# Reviewing a minibinder against a Leifsonia head-tail adaptor protein

The surface under this binder consisted of an extended strand near the target's C-terminus, a neighbouring patch of aromatic and aliphatic side chains, and the loops around them. The target was a head-tail adaptor protein from an unclassified Leifsonia, possibly a single domain of it. All structures and binding outcomes here were computational predictions, and none was measured.

Target sequence: MDATWLRSPEEPTWDRGGQTVYRVRLWARPPEPYTGWNLDDWEVTATAVTEVIAWAEQEAARLRGGRCEVFVQATDHGTLRDGTLAEQVHHIRVYGEPADTAATETVLTFRTE

Starting design, a 76-residue minibinder: GDFDPEVVARRVLEEDLLRGEALWFQDPNNPNIFYDVDVYDRTDDEIFVESEVFRRDEDGRLILIATLRLIIRLVQ

A model of the two together, with the target as the first chain:
Amino acid sequence: MDATWLRSPEEPTWDRGGQTVYRVRLWARPPEPYTGWNLDDWEVTATAVTEVIAWAEQEAARLRGGRCEVFVQATDHGTLRDGTLAEQVHHIRVYGEPADTAATETVLTFRTE
Amino acid sequence: GDFDPEVVARRVLEEDLLRGEALWFQDPNNPNIFYDVDVYDRTDDEIFVESEVFRRDEDGRLILIATLRLIIRLVQ
């Protein structure tokens, strides 16, 4: 972690209130005979991320082997390759960890045209 | 699971996904397999992809069964 004190702040564009949309993933171990992780996917709106985190941890604690992830929803606007304007919705993880699964790494090669 | 990294790669190429773009889609050859694809980096020659792989069970619930880390290498 690196922190930098800003002696002379730039012109601010602070958002100072309102609701923020979060995406919460709740993971649970499925009952036998299934393996893997059940996903419960939530859209949560709140004024403070700490409120969302507390809720997510409480809900995960009720689940078999429960885990949670909290994402902030961010919207970006850009121009696609064809010149059209597009709205892109991103989910940025701000709390928790992905569910633990076996990872498969693969390299595939394709010919360009 | 019965999933196929080439399915993911071809879909990324068909959709021309850029860095930071994501896509949720059903495997065209296996109706109970779904991919949550994220392109986290892209150069002129390579596309770096992470995909969570889900199986839909008999009750309609999604079960995360694997994580795919994929490099799509483009050659002339």

The binder's fourth strand paired with the target's backbone at Trp37 and Leu39 and along Thr104 to Thr112. Its helix lay against target Phe110, and its third strand reached target Arg25 and Trp27. Each step altered the best design so far and was compared with it. Changes always refer to binder residues.

## The target's C-terminal strand and Trp27 patch

Gly20Val + Ile72Glu + Val75Ile was predicted to be deleterious. In the binder's fourth strand, Glu72 still lay against target Phe110, but placed a charge where a hydrocarbon had met the ring, a plausible cost. Ile75 kept its packing on target Thr109 and Arg111 while losing one hydrogen bond to Thr112. Val20, in the first strand, only grazed target Gln88. No single change could be blamed.

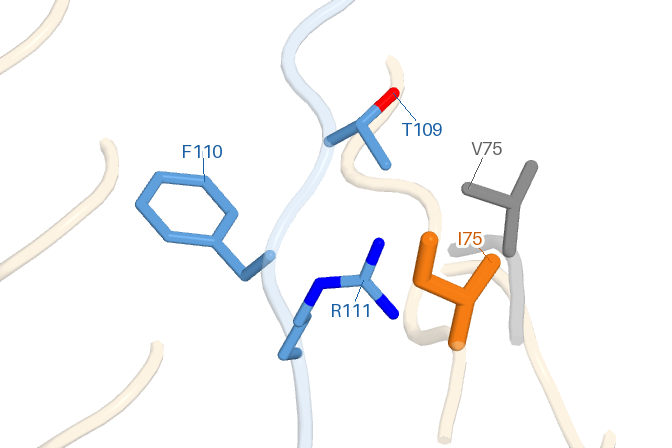
Val75Ile beside target Thr109, Phe110 and Arg111, with the old side chain gray, the new one orange and the target's residues blue. The close-ups each come from a single predicted structure, whose polar contacts are dashed; a bond that most other predictions lack is treated as absent in the text.

Leu70Val was neutral in the prediction and was not kept. Leucine had packed on target Thr106 and Leu108, which the shorter valine hardly reached, so this fourth-strand packing seemed to contribute little.

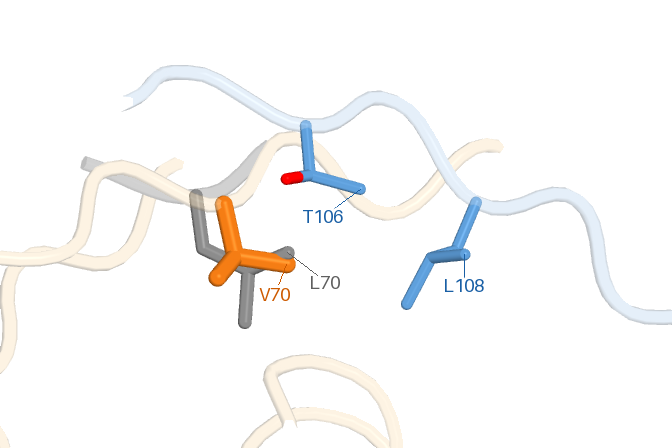
Leu70Val with target Thr106 and Leu108.

With Phe54Leu, the modelled interface deteriorated sharply. The phenylalanine, in the third strand, had rested on target Trp27 and Leu39. With leucine the binder could not be placed reliably, so no new contacts could be read. A broad aromatic ring probably covered this patch in a way that a smaller hydrophobic group could not.

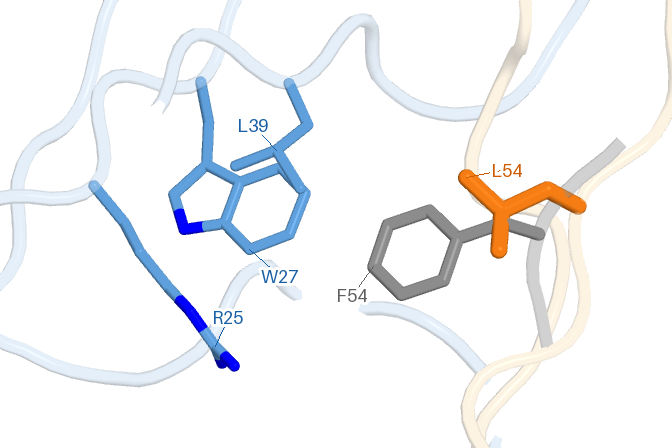
Phe54Leu with target Arg25, Trp27 and Leu39.

## The strand pairing around target Thr104

Ala66His was predicted to be beneficial and became the best design so far. Alanine, in the fourth strand, had only brushed target Thr101 and Ala102. Histidine packed along target Ala102, Ala103 and Thr104, and hydrogen-bonded to the backbone of Ala102 and to both backbone and side chain of Thr104. A polar ring likely suited this stretch because small side chains left its backbone accessible.

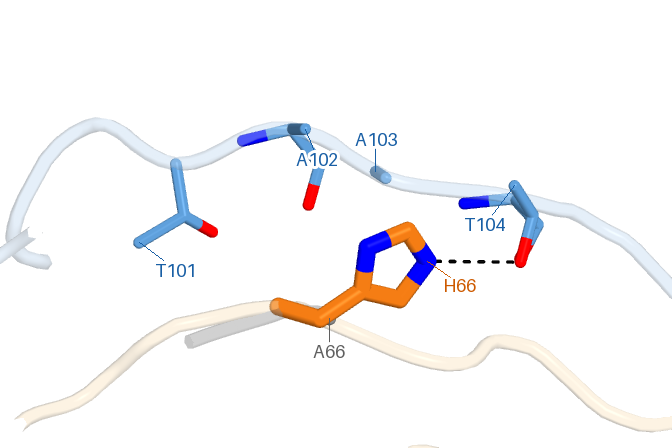
Ala66His with target Thr101 through Thr104.

The modelled interface deteriorated with Arg42Lys + His66Pro + Thr67Val. Proline gave up the histidine's hydrogen bonds and packing, the likeliest cost, and its constrained backbone generally suits strands poorly. Val67 kept the backbone pairing but replaced a hydrogen bond to target Thr101 with packing. Lys42, in the second strand, left a positive charge near target Arg81, as arginine had.

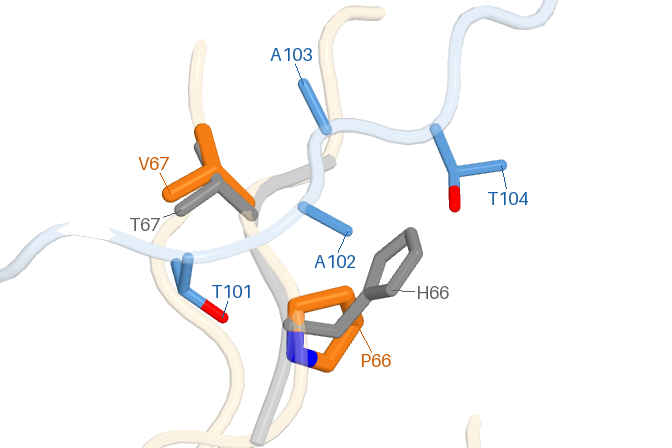
Thr67Val and His66Pro with target Thr101 through Thr104.

Leu64Met + Arg69Tyr + Ile71Thr was also predicted to be deleterious. All three fourth-strand positions kept their contacts, with Met64 additionally reaching target Ala99 and Tyr69 reaching Ala103. However, binder Leu62 lost its backbone hydrogen bond to target Leu39, suggesting that the pairing had loosened at that end.

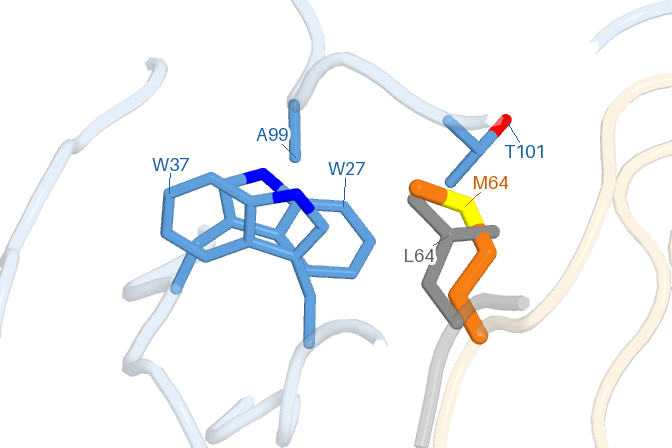
Leu64Met with target Trp27, Trp37, Ala99 and Thr101.

## Along the binder's third and fourth strands

Ser51Ala left the modelled interface essentially unchanged and was set aside. Neither side chain at this third-strand position touched the target consistently.

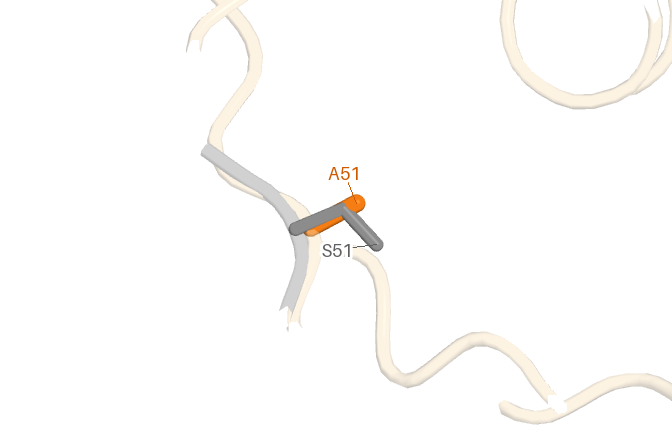
Ser51Ala, with no target residue near enough to draw.

Gln76Asn, at the binder's C-terminus, was predicted to be neutral. Glutamine had skimmed target Arg111 and Thr112, whereas asparagine hydrogen-bonded to Thr112. A bond at a chain end may gain little over bonding to water, and the change was not kept.

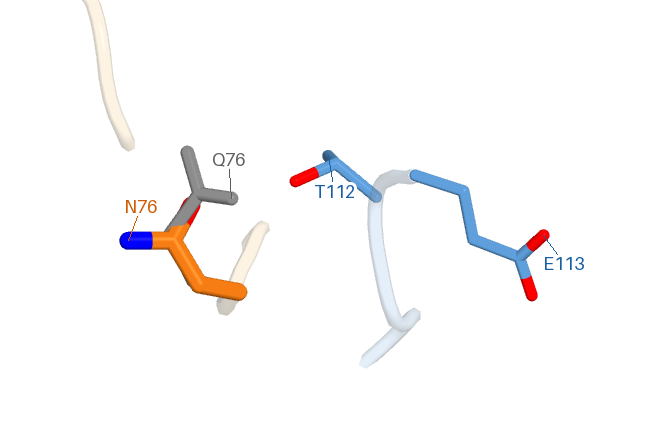
Gln76Asn with target Thr112 and Glu113.

For Leu62Glu, the prediction was deleterious. The backbone hydrogen bond to target Leu39 disappeared, and glutamate made only glancing contact with target Trp37, Asn38 and Leu39. Since the lost bond belonged to the main chain, the acidic side chain probably acted indirectly, unsettling this end of the fourth strand.

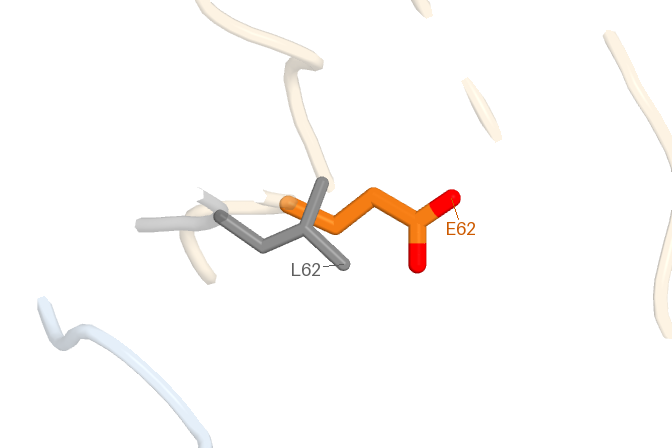
Leu62Glu, with no target residue close enough to show.

Arg69Lys made no appreciable difference to the modelled interface, and arginine stayed. Lysine preserved the positive charge, the packing on target Glu105 and the backbone bonds to target Thr104 and Thr106.

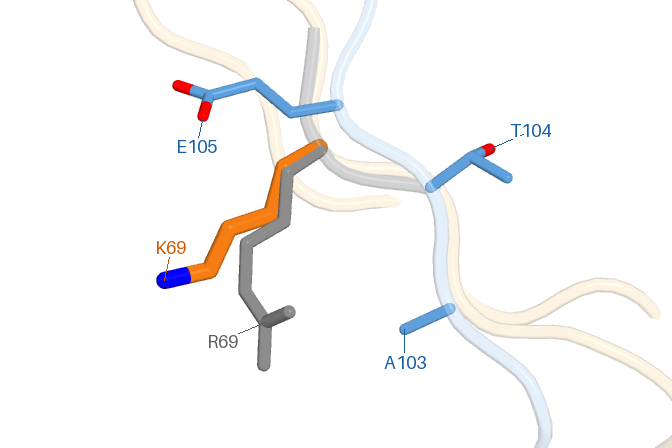
Arg69Lys with target Ala103, Thr104 and Glu105.

## Around the target's Tyr34 loop and Leu39

The modelled interface improved with Asp57Thr, which was carried forward. Aspartate, in the third strand, had packed on target Tyr34, while threonine made no persistent contact in this model, so the contacts did not explain the gain. Removing a negative charge or favouring the strand conformation may have helped.

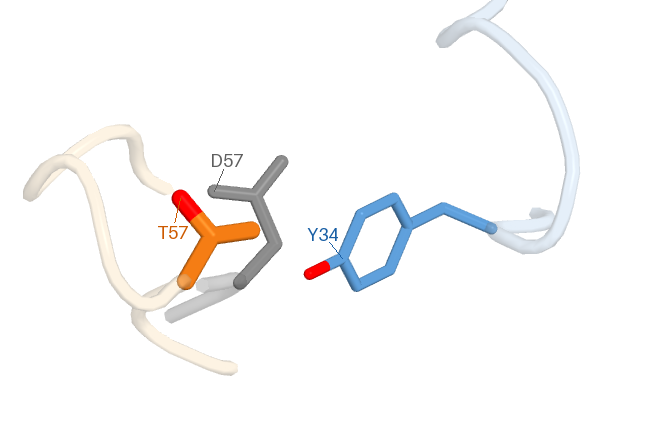
Asp57Thr with target Tyr34.

Arg55Leu + Arg56Gln + Thr67Ile was predicted to be beneficial, and all three changes entered the best design so far. Leu55 packed on target Tyr34, where arginine had made no lasting contact, and position 56 remained uninvolved. Ile67 traded a hydrogen bond to target Thr101 for packing and kept its backbone pairing. The added hydrophobic contact may have outweighed a lost salt bridge between binder Arg61 and target Asp40, although no change was tested alone.

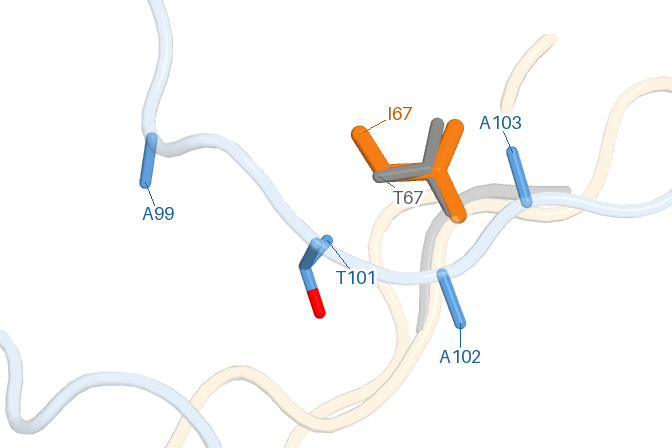
Thr67Ile with target Ala99, Thr101, Ala102 and Ala103.

Asp41Arg + Leu62His + Gln76Asn came out neutral in the prediction and was not adopted. Second-strand position 41 stayed off the target, and Asn76 again bonded to target Thr112. Unlike glutamate, His62 preserved the backbone bond to target Leu39, suggesting that this bond mattered more than leucine itself.

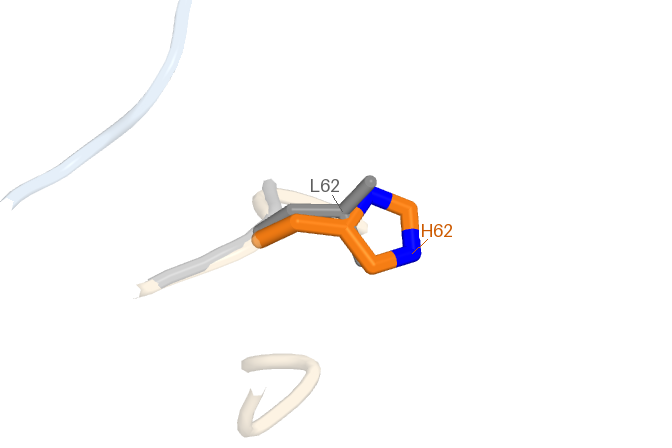
Leu62His, with no target residue within drawing range.

Asp16Tyr + Leu62Phe + Ile63Tyr was predicted to be strongly deleterious. Tyr16, in a binder loop, lost the salt bridge to target Arg81. Ile63 had nestled among target Pro30, Tyr34, Gly36 and Trp37, but tyrosine touched only Pro30 and Asn38. Binder Leu55 and Thr57, which both packed on target Tyr34 by this stage, lost that contact too. Phe62 kept its backbone bond, so the broken charge pair and the disturbed loop packing were the likelier causes.

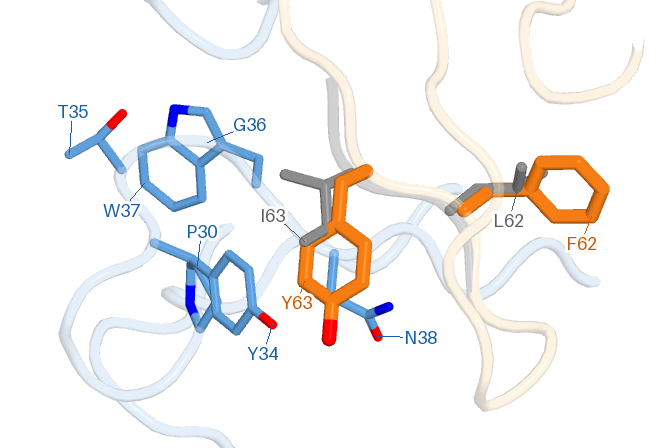
Ile63Tyr and Leu62Phe with target Pro30 and Tyr34 through Asn38.

## The binder's helix and the rim of the interface

Arg11Glu + Tyr40Lys + Gln76Asn was predicted to be neutral and was dropped. Position 11 in the helix and position 40 in the second strand had no stable target contact before or after. Asn76 once more bonded to target Thr112 without evident benefit.

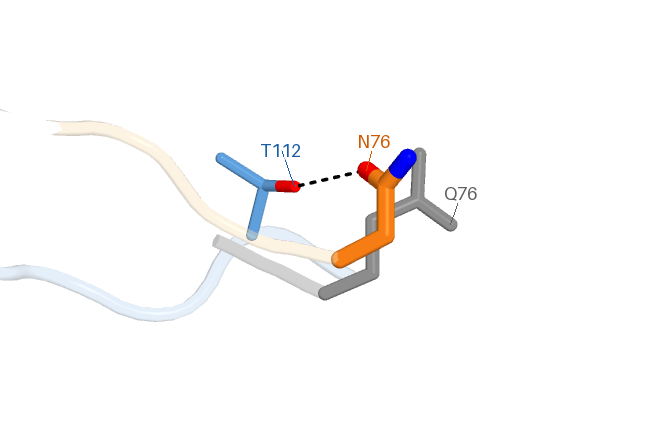
Gln76Asn with target Thr112.

The modelled interface held level with Arg10Gln + Leu18Gly + Asp45Thr, which was not retained. Gln10 largely withdrew from target Phe110, Gly18 lost the packing on target Arg81, and loop position 45 remained out of contact. Those contacts appeared dispensable, though new packing of binder Arg73 on target Thr109 may have compensated.

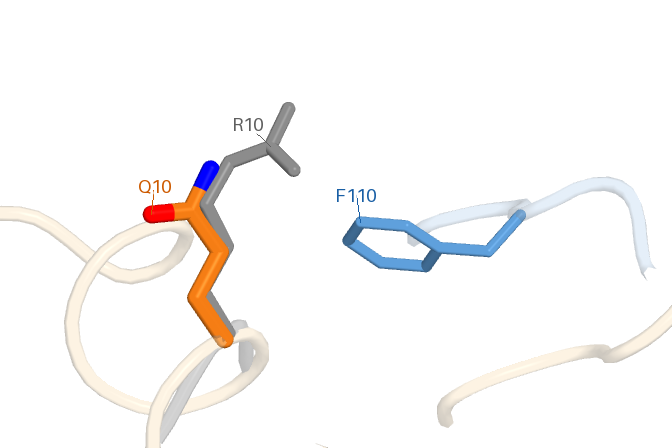
Arg10Gln with target Phe110.

Thr57Arg was predicted to be neutral, so threonine remained. Arginine kept the packing on target Tyr34 and added a hydrogen bond to target Asn38. Its parity with threonine fitted the idea that shedding aspartate had been what mattered here.

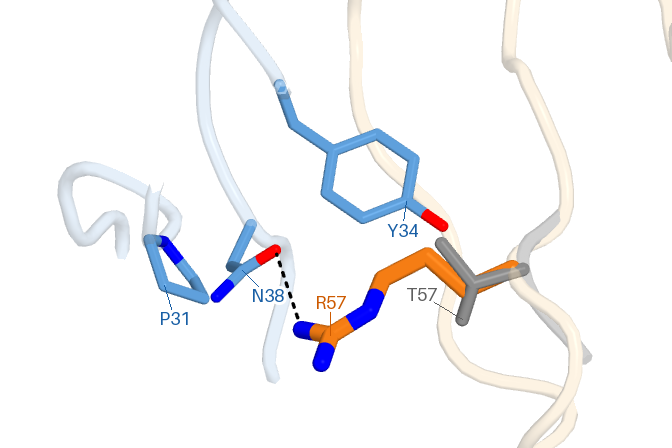
Thr57Arg with target Pro31, Tyr34 and Asn38.

## The target's Arg25 and Trp27

Under Glu52Gln + Leu64Tyr + Ile65Phe, the modelled interface deteriorated greatly. Gln52, in the third strand, lost the salt bridge to target Arg25. Tyr64 kept leucine's contacts with target Trp27, Trp37 and Thr101, and Phe65 gained a backbone hydrogen bond to Thr101, but binder Ile63 slipped off target Trp37. The missing charge pair, crowding by the new rings, or both could have been responsible.

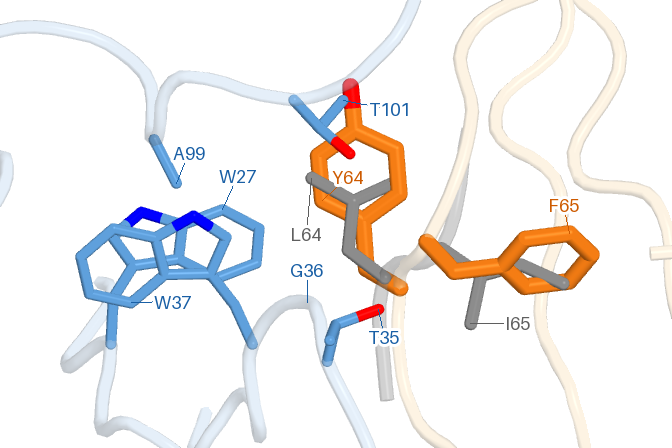
Leu64Tyr and Ile65Phe with target Trp27, Thr35, Gly36, Trp37, Ala99 and Thr101.

## What the target wants from a binder

The best design overall carried Arg55Leu + Arg56Gln + Asp57Thr + Ala66His + Thr67Ile, and its confidently modelled interface was greatly improved over the start.

Final design: GDFDPEVVARRVLEEDLLRGEALWFQDPNNPNIFYDVDVYDRTDDEIFVESEVFLQTEDGRLILIHILRLIIRLVQ

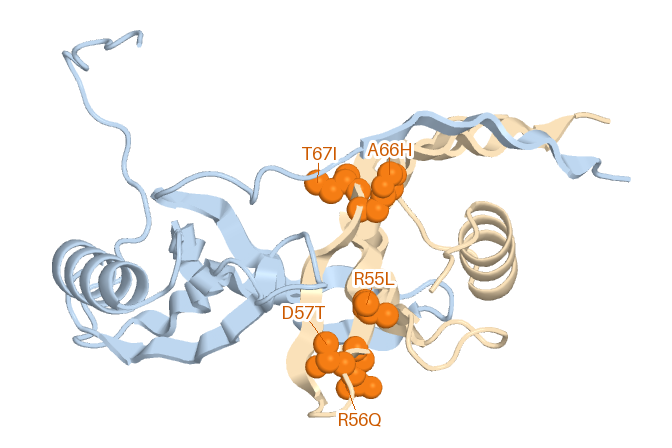
The whole final complex, with the target pale blue, the binder pale orange and side chains that differ from the start as orange spheres.

The predictions favoured a binder strand paired with the target's backbone at Trp37 and Leu39 and from Ala102 to Thr112. The clearest side-chain preferences were an aromatic ring at binder position 54, over target Trp27 and Leu39, and histidine at 66, bonding to target Thr104. Threonine or arginine was preferred to aspartate at binder position 57.

Evidence from combined changes was less certain. It favoured aliphatic binder side chains at 55 and 63 against the target's Tyr34 loop, at 64 against Trp27, at 67 against Thr101 and Ala103, and at 72 against Phe110. It also supported keeping binder Asp16 and Glu52 opposite target Arg81 and Arg25.

The predictions argued against leucine at binder position 54 and glutamate at 62 and, more tentatively, against proline at 66, a charge at 72 and bulky rings at 63 to 65. Extra hydrogen bonds at the rim, from binder positions 57 and 76, brought no predicted gain.